The starting design was a nanobody modelled against a bacterial protein, the type I secretion C-terminal target domain (VC_A0849 subclass). It sat across a group of helices and the loop at the end of the target chain. All structures and binding changes described here were computed from predicted interfaces, not measured.

Target sequence: MELMDFYNAIGENYDLLLSRLLSSDRIEKYLTIFFSENSIADLKNQIINNEFQSAINTAHTLKGVTSTLGFDRLASDICVIHGVLKNNETEKAGILCQKIVEEYERIYKLWCNIHSKDGVL

Starting nanobody: QVQLQESGGGLVQAGGSLRLSCTTSGFTDSIFFVSWFRQAPGEEREFVGRIYVRDDVTRYADSVKGRFTISRDNAKNTFYLQMNSLKTEDTAVYYCAAVKRGGIENYWGQGTQVTVSS

Computed backbone of the complex, before any changes:
């Protein structure tokens, strides 16, 4: 599975992303960093442990990162949970977090398929 | 310091089996994935397989799929490459490599020779 196929499978626009980042190698590098850091799990744990200020900060960072990577649907959901957290709507935050984690995990599994083909050395 | 060390290479007859080990040290719990590569004389290094440590998702090159299996033992900080139904074409130096959480560069072992005789 190549990067274009990966972005098509998740419903995102690879050609637009490539026009902004100008390099498929750069996109692959950023994806590897994003998935290896696994900051969506940090957000989940912060909400579960009632560390809401940390969760606000993590959501803010993730909004920027996911938008940069062309994950526009995920970035939109993170923008919503960021606002919900700032308004102390903790029940809504829990529900949105579950949806975000499920979407992230689906994206991650699809990405694992393309990454082994690239033979990153 | 981060180190990887392969072991378990040797001479084996075609159709036989061999298990390679990759022992890691100097990594905290922050390895993102481990890959196996191989290189035969006069050829480019070839991807064999990878294991993603978070959830043990594995992926294999088509040439080894169904014959090779990657696994790990966290208590021993060791990754394994189980090679079954070996062919003479599998003769190569086998390398393990790891990428750390937040990183993109491989840390390489020194390699172990596998020789499959007919």
């Amino acid at each position: 599975m190549e990067l274009m196929d990966f972005y098509n499978a998740i419903g995102e626009n690879y050609d637009l992303l490539l026009s902004r980042l100008l390099s498929s190698d750069r996109i692959e590098k950023y994806l590897t960093i994003f998935f290896s850091e696994n900051s969506i799990a940090d957000l989940k744990n912060q909400i579960i442990n009632n560390e809401f200020q940390s969760a606000i900060n993590t959501a803010h960072t993730l909004k920027g990162v996911t938008s940069t990577l062309g994950f526009d649907r995920l970035a939109s959901d993170i923008c919503v949970i960021h606002g919900v957290l700032k308004n102390n709507e903790t029940e809504k935050a829990g529900i949105l977090c579950q949806k975000i984690v499920e979407e992230y995990e689906r994206i991650y599994k699809l990405w694992c398929n393309i990454h082994s083909k690239d033979g990153v050395l | 310091q981060v180190q990887l060390q392969e072991s378990g290479g040797g001479l084996v007859q075609a159709g036989g089996s061999l298990r390679l080990s990759c022992t890691t040290s100097g990594f905290t719990d922050s390895i993102f994935f481990v890959s196996w590569f191989r290189q035969a004389p006069g050829e480019e290094r070839e991807f064999v397989g990878r294991i993603y440590v978070r959830d043990d998702v594995t992926r294999y090159a088509d040439s080894v799929k169904g014959r090779f299996t990657i696994s790990r033992d966290n208590a021993k900080n060791t990754f394994y490459l189980q090679m079954n139904s070996l062919k003479t074409e599998d003769t190569a130096v086998y390398y393990c490599a790891a990428v750390k959480r937040g990183g993109i560069e491989n840390y390489w072992g020194q390699g172990t020779q596998v020789t499959v005789s007919s």

Residues are numbered sequentially along each chain, not by an antibody scheme. In the binder's CDR1, Phe32 rested against the target's helical residues Phe35, Ser36, Tyr108 and Trp111. From CDR2, Tyr52 lay on target Trp111 and Cys112, while Arg54 and Asp55 formed salt bridges with target Glu105 and Lys109, respectively. CDR3 ran along the target helix from Lys29 to Glu37. In the target's terminal loop, His115 was met by the binder's Phe33, Arg50 and Tyr52, and Ser116 and Leu121 touched the nanobody framework. This design served as the current lead until another outranked it.

Trial 1 made two replacements, Y52N+G102M. Besides its packing, Tyr52 had hydrogen-bonded to target His115, and the backbone of Gly102 in CDR3 had bonded to target Ser36. The variant ranked far lower than the current lead and could not be placed reliably on the target. Losing the aromatic ring or crowding the glycine site might each have been responsible, and the trial did not separate them.

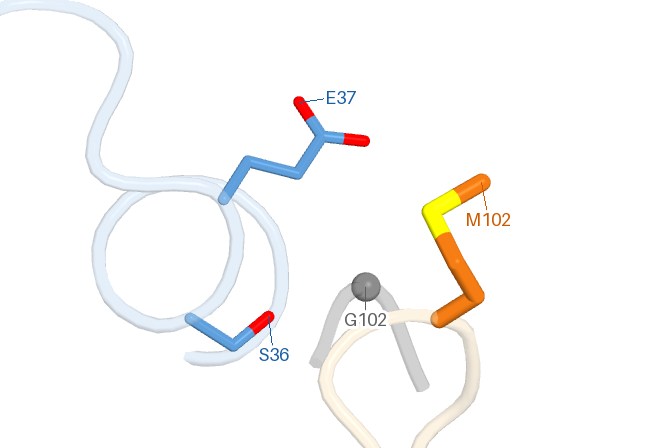
G102M overlaid on the earlier pose near target Ser36 and Glu37, with the old side chain in gray, the new one in orange and target residues in blue. Throughout, dashed lines are the polar contacts of just the one model drawn; the text counts only contacts that most of the models share.

Trial 2 introduced R50S in CDR2, where the arginine had hydrogen-bonded to both the side chain and the backbone of target His115. Predicted affinity was far lower, and no dependable binding geometry emerged. Serine can also form hydrogen bonds, but it was probably too short to reach the target's terminal loop.

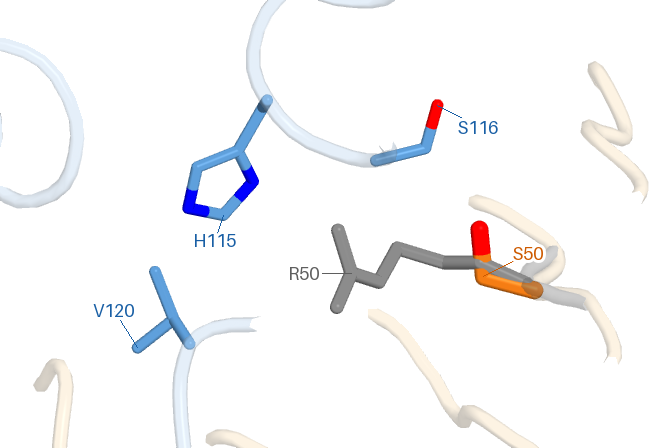
R50S overlaid on the earlier pose, with target His115, Ser116 and Val120.

In trial 3, F33H replaced the CDR1 phenylalanine that lay against target His115. The change was computed to be strongly unfavorable, leaving the binder's position uncertain. Histidine kept a flat ring but made it polar, which suggested that the hydrophobic character of Phe33 mattered.

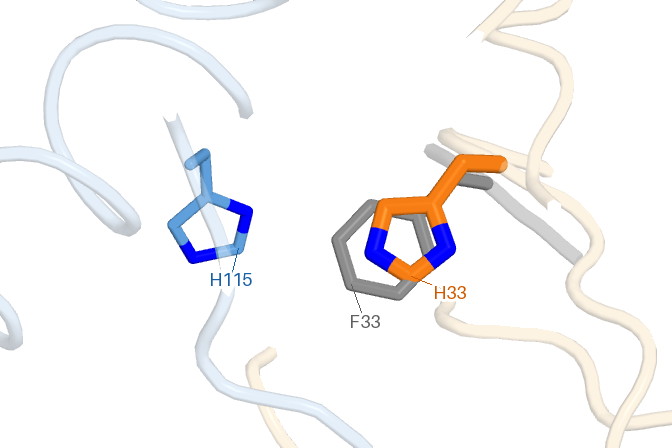
F33H beside target His115.

Trial 4 tested R54K in CDR2. Along with its salt bridge to target Glu105, Arg54 had hydrogen-bonded to the target's Asn38 and leaned on its Tyr108. Lysine was inferior by the score, and its contacts could not be assigned with confidence. Since the positive charge remained, the likely loss was arginine's flat guanidinium group, which can engage several partners at once.

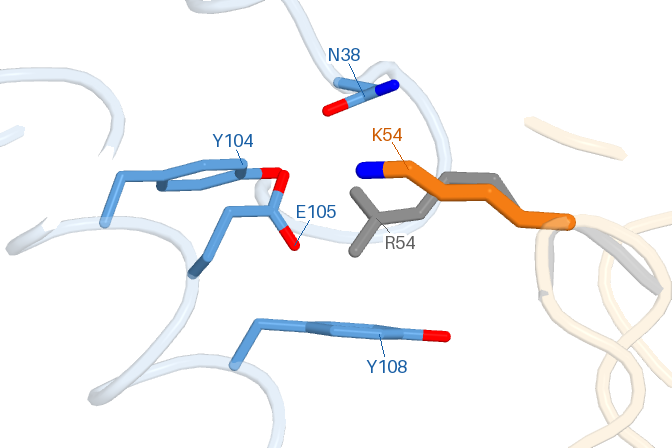
R54K superimposed on the earlier pose, among target Asn38, Tyr104, Glu105 and Tyr108.

Trial 5 made R54P, replacing the same link to target Asn38, Glu105 and Tyr108. This variant ranked far lower than the current lead and gave no trustworthy complex. Proline offers neither a charge nor a hydrogen-bond donor, and its constrained backbone may also have distorted CDR2.

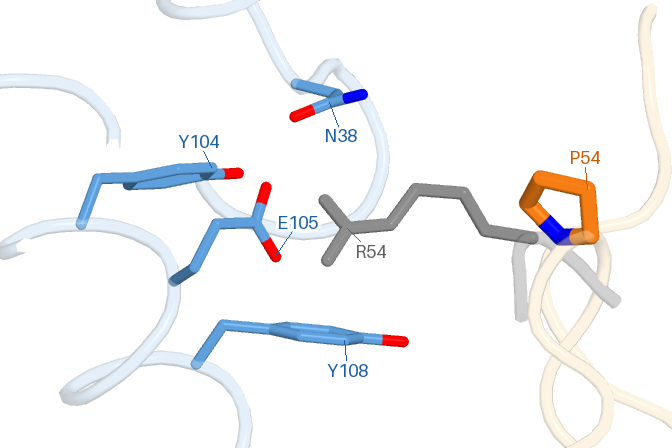
R54P superimposed on the earlier pose, among target Asn38, Tyr104, Glu105 and Tyr108.

Trial 6 placed N106P in CDR3, where the asparagine had only grazed target Val120 and Leu121. Predicted affinity was higher, and the variant became the current lead. Pro106 settled against target Val120, as did the framework's Phe37. Binder Phe47 reached target Lys117 and Arg50 bonded to the backbone of target Ser116, although binder Arg59 stopped packing against that serine. A rigid, nonpolar ring plausibly suited the hydrophobic end of the target chain better than an amide did.

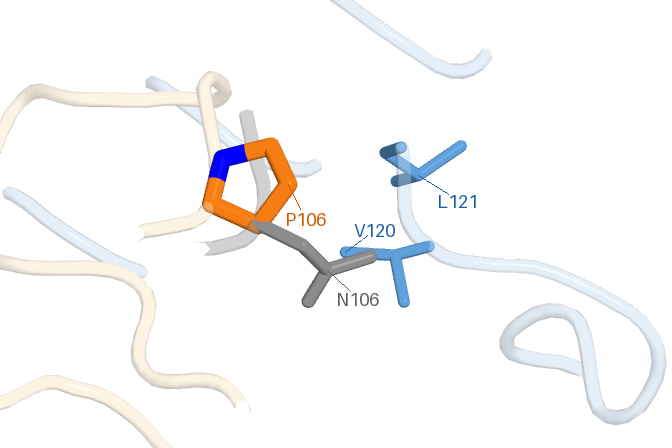
N106P next to target Val120 and Leu121.

With Pro106 carried forward, trial 7 added R101N+G103Q in CDR3. In the current lead, Arg101 lay against target Glu37, bonded to its backbone and formed a salt bridge with target Asp42, while Gly103 brushed target Thr32 and Ser36. The ranking was essentially unchanged, and the pair was not kept. Both new residues made only glancing contact with that helix. Elsewhere, binder Phe33 and Arg50 gave up packing against target His115 and engaged Leu121. Either Arg101 contributed little, as is common for exposed polar contacts, or the other changes offset its loss.

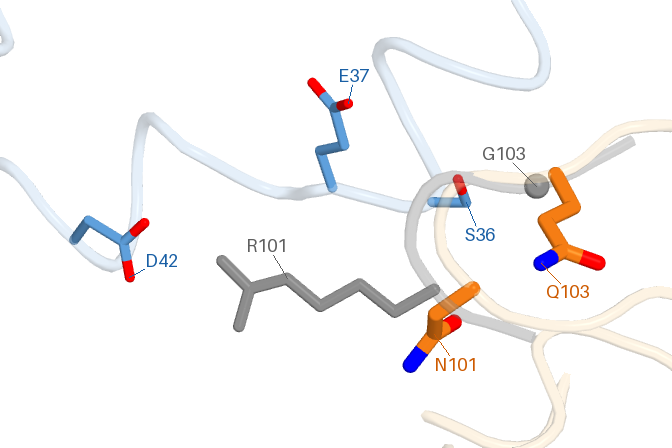
R101N+G103Q with target Ser36, Glu37 and Asp42.

Trial 8 made Y52R in CDR2. The tyrosine had covered target Trp111, Cys112 and His115, with a hydrogen bond to the histidine. By the score, arginine was greatly inferior, and the complex could not be modelled reliably. A flexible, charged side chain was presumably a poor match for the largely nonpolar surface of the tryptophan and cysteine.

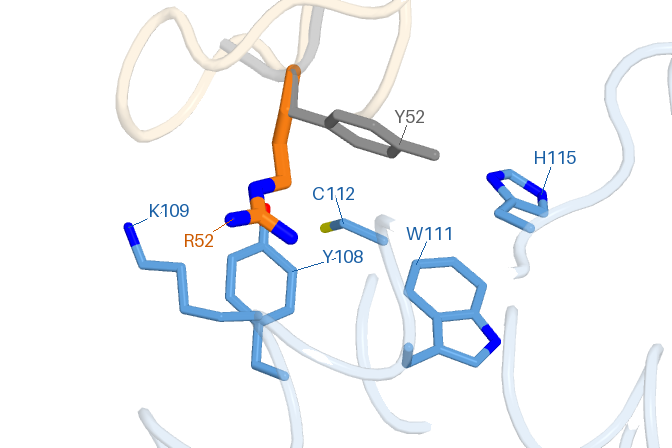
Y52R overlaid on the earlier pose, with target Tyr108, Lys109, Trp111, Cys112 and His115.

In trial 9, F33N replaced the CDR1 ring that rested on target His115. The variant ranked lower than the current lead. Asn33 made only marginal contact with target Leu121. Binder Arg59 regained its packing against target Ser116, but Phe37, Phe47 and Arg50 lost contacts with the target's Gly119, Lys117 and Ser116, respectively. Together with the histidine result, this suggested that a large hydrophobic residue here helped hold the terminal loop against the binder.

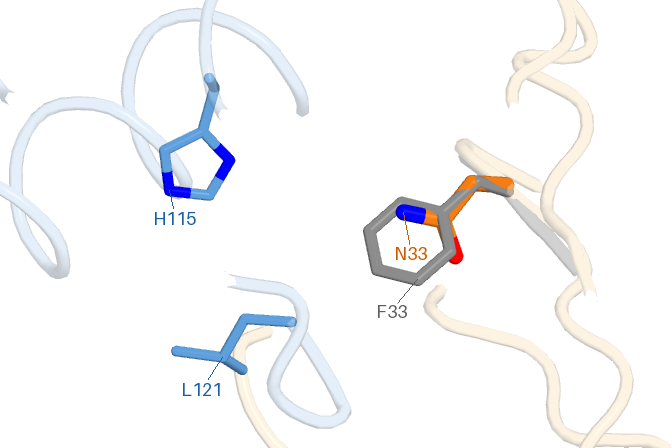
F33N with target His115 and Leu121.

Trial 10 tried Y52V, exchanging the ring over target Trp111, Cys112 and His115 for a branched aliphatic group. It was computed to be unfavorable. Val52 touched target Tyr108 instead, while binder Phe33 and Val57 picked up Trp111 and Cys112. Target His115 lost its packing with Phe33 and its hydrogen bond from Arg50. Hydrophobicity alone apparently did not suffice, perhaps because valine could not span the surface that a ring had covered.

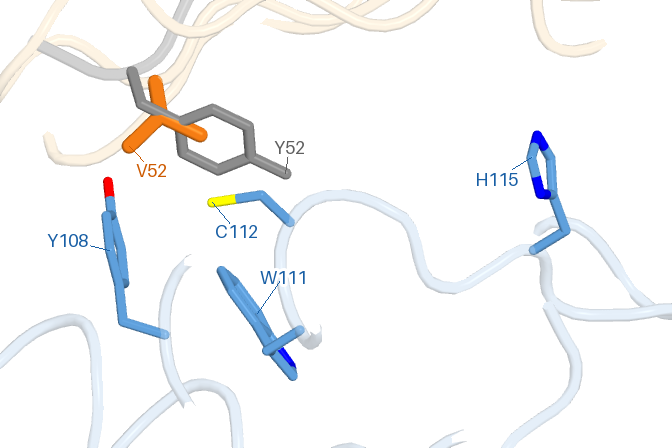
Y52V among target Tyr108, Trp111, Cys112 and His115.

Trial 11 introduced F32S in CDR1, where the phenylalanine was nestled among target Thr32, Phe35, Ser36, Tyr108 and Trp111. Predicted affinity came out far lower, with no well-defined binding mode. Serine would probably have left this aromatic hollow between the helices mostly empty.

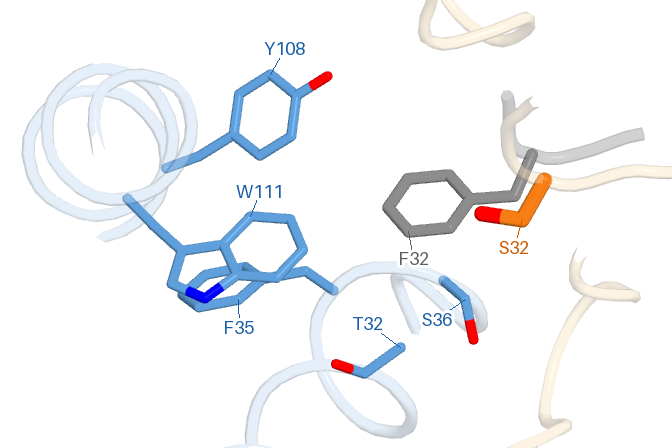
F32S with target Thr32, Phe35, Ser36, Tyr108 and Trp111.

Trial 12 made R50Y in CDR2. In the current lead, Arg50 lay against target His115 and hydrogen-bonded both to it and to the backbone of Ser116. The tyrosine variant ranked far lower, and its placement was uncertain. Because a small and a large hydroxyl-bearing residue had both fared poorly, the site seemed to depend on arginine's flexible reach and its ability to donate hydrogen bonds to the target loop.

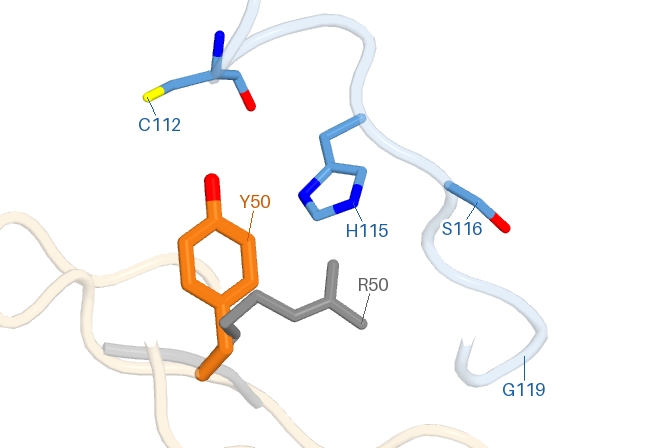
R50Y superimposed on the earlier pose, near target Cys112, His115, Ser116 and Gly119.

Trial 13 tested Y52F, removing the hydroxyl from the tyrosine that covered target Trp111, Cys112 and His115 and bonded to the histidine. The variant was superior by the score and became the current lead, carrying Y52F+N106P. Phe52 stayed on target Trp111 and Cys112 but no longer touched His115. Binder Arg50 moved its backbone hydrogen bond from target Ser116 to Leu121, and binder Val57 gained contact with target Cys112. The ring therefore appeared to be the useful part of the tyrosine, and dropping the hydroxyl may have let the terminal loop settle differently.

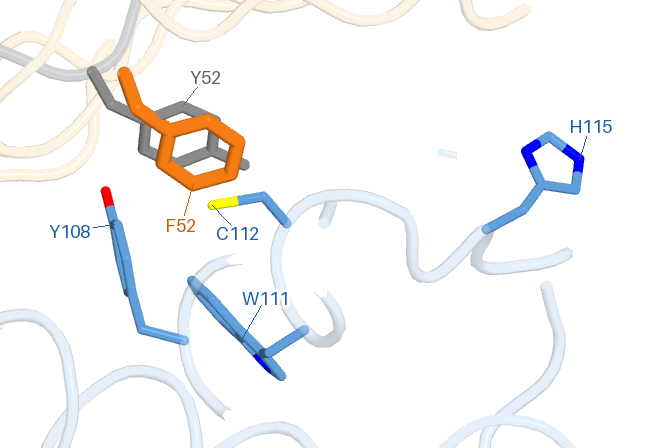
Y52F among target Tyr108, Trp111, Cys112 and His115.

Trial 14 combined F33R+R59W. By now Phe33 in CDR1 rested on target Leu121, and Arg59 in CDR2 lay along target Asn113 and His115. Predicted affinity was lower than for the current lead. Arg33 bonded to the backbone of target Leu121, and Trp59 spread over target Cys112, Asn113 and Ser116. Meanwhile binder Arg50 lost its hold on Leu121, and binder Asp55 lost a hydrogen bond to target Tyr108. The new arginine may have competed with Arg50 for the chain end, though the effect could not be assigned to either replacement alone.

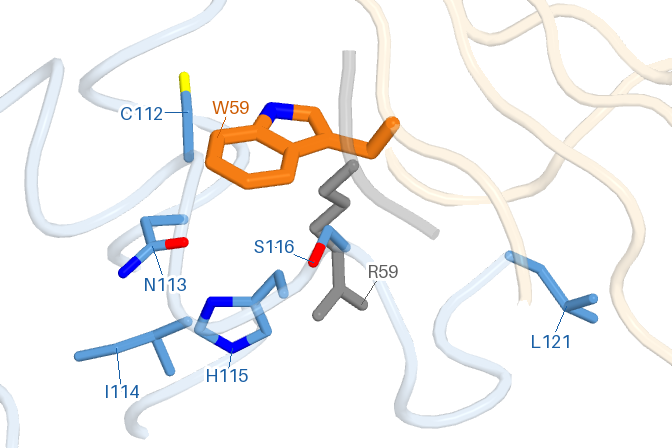
R59W beside target residues Cys112 through Ser116, and Leu121.

Trial 15 made G102E+I104L in CDR3, where the Gly102 backbone had bonded to target Ser36 and Ile104 had lain on target Lys29 and Ile33. The pair was computed to be highly unfavorable. Both positions kept those contacts, although binder Arg54 lost its bond to target Asn38 and Pro106 parted from target Val120. The contacts did not readily explain so large a drop. Glycine had also been replaced in trial 1, so position 102 might tolerate side chains poorly, but neither trial isolated it.

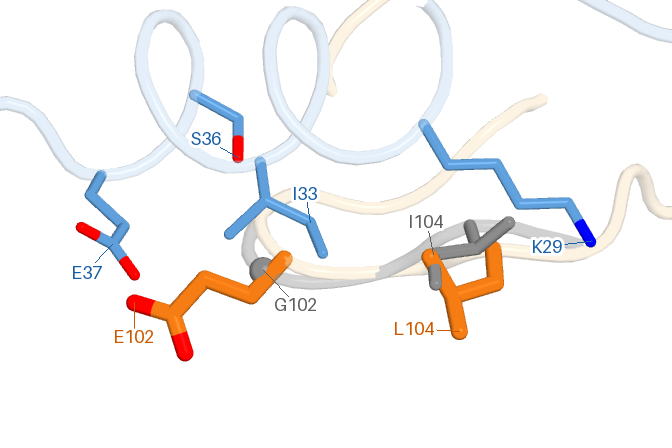
G102E+I104L along target Lys29, Ile33, Ser36 and Glu37.

In trial 16, F32N put an amide in place of the CDR1 ring surrounded by target Thr32, Phe35, Ser36, Tyr108 and Trp111. It ranked far below the current lead, and no reliable arrangement of the two proteins was found. Like serine, asparagine was probably too small and polar for these aromatic neighbors.

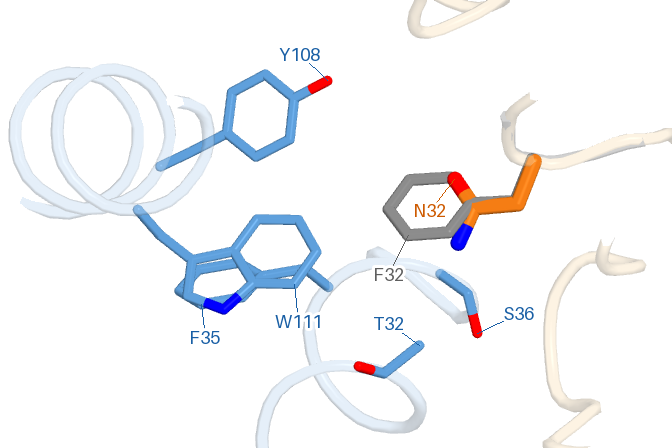
F32N overlaid on the earlier pose, with target Thr32, Phe35, Ser36, Tyr108 and Trp111.

Trial 17 paired V57I+I104T. Val57 in CDR2 had touched target Lys109 and Cys112, and Ile104 in CDR3 had touched target Lys29 and Ile33. The combination was computed to be favorable, and both replacements joined the current lead. Ile57 contacted only Cys112, Thr104 kept both of its partners, and the salt bridge from binder Asp55 to target Lys109 disappeared. No new contact accounted for the gain. Isoleucine may have fitted more snugly, or threonine may have suited a partly exposed site, but neither was tested alone.

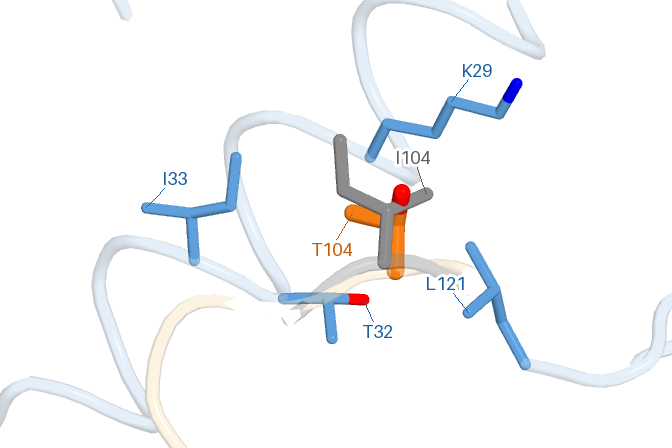
I104T with target Lys29, Thr32, Ile33 and Leu121.

Trial 18 made F32W, enlarging the CDR1 ring that sat among target Thr32, Phe35, Ser36, Tyr108 and Trp111. Tryptophan was far inferior by the score. It kept the other partners but lost Tyr108, while binder Arg101 gained a hydrogen bond to the backbone of target Ser36. The larger ring probably could not seat itself as phenylalanine had, so this hollow appeared to select for shape as well as hydrophobicity.

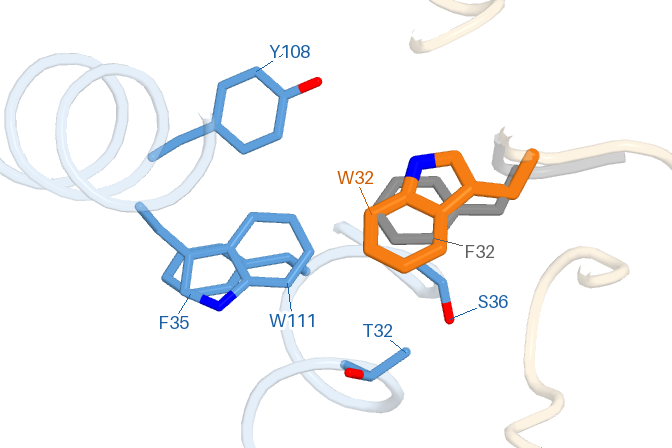
F32W with target Thr32, Phe35, Ser36, Tyr108 and Trp111.

The best design overall was the one from trial 17. It carried Y52F+V57I+I104T+N106P, ranked far higher than the starting nanobody, and had a confidently predicted interface.

Final nanobody: QVQLQESGGGLVQAGGSLRLSCTTSGFTDSIFFVSWFRQAPGEEREFVGRIFVRDDITRYADSVKGRFTISRDNAKNTFYLQMNSLKTEDTAVYYCAAVKRGGTEPYWGQGTQVTVSS

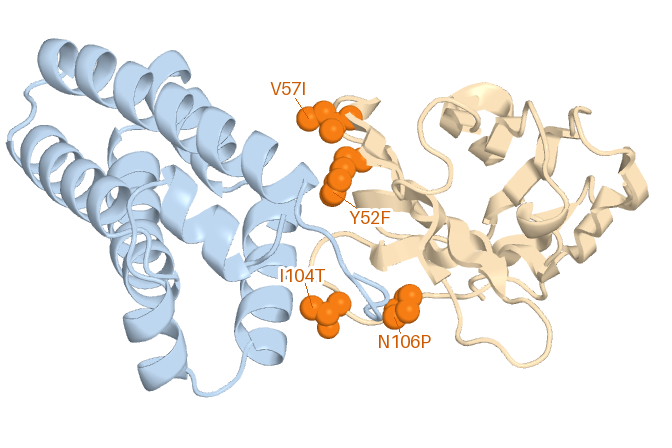
The whole final complex, with the target in pale blue, the binder in pale orange and the side chains that differ from the start as orange spheres.

Against this target, the predictions favored a binder with phenylalanine at positions 32, 33 and 52. Phe32 filled the hollow lined by target Phe35, Tyr108 and Trp111, Phe52 covered target Trp111 and Cys112, and Phe33 supported the terminal loop, ultimately at Leu121. Arginine was preferred at binder position 50, where it reached that loop's backbone, and at 54, where it linked target Asn38, Glu105 and Tyr108. Proline at binder position 106 suited the nonpolar end of the target chain. The binder's Ile57 and Thr104 were favored as a pair, while positions 101 and 103 tolerated a joint change.

The predictions argued against polar or charged replacements for the three rings, as well as a larger ring at 32 or a small aliphatic group at 52. They also argued against giving up either arginine, even for lysine at 54. With less certainty, since it was only ever replaced alongside another residue, they favored leaving the binder's Gly102 in place against target Ser36.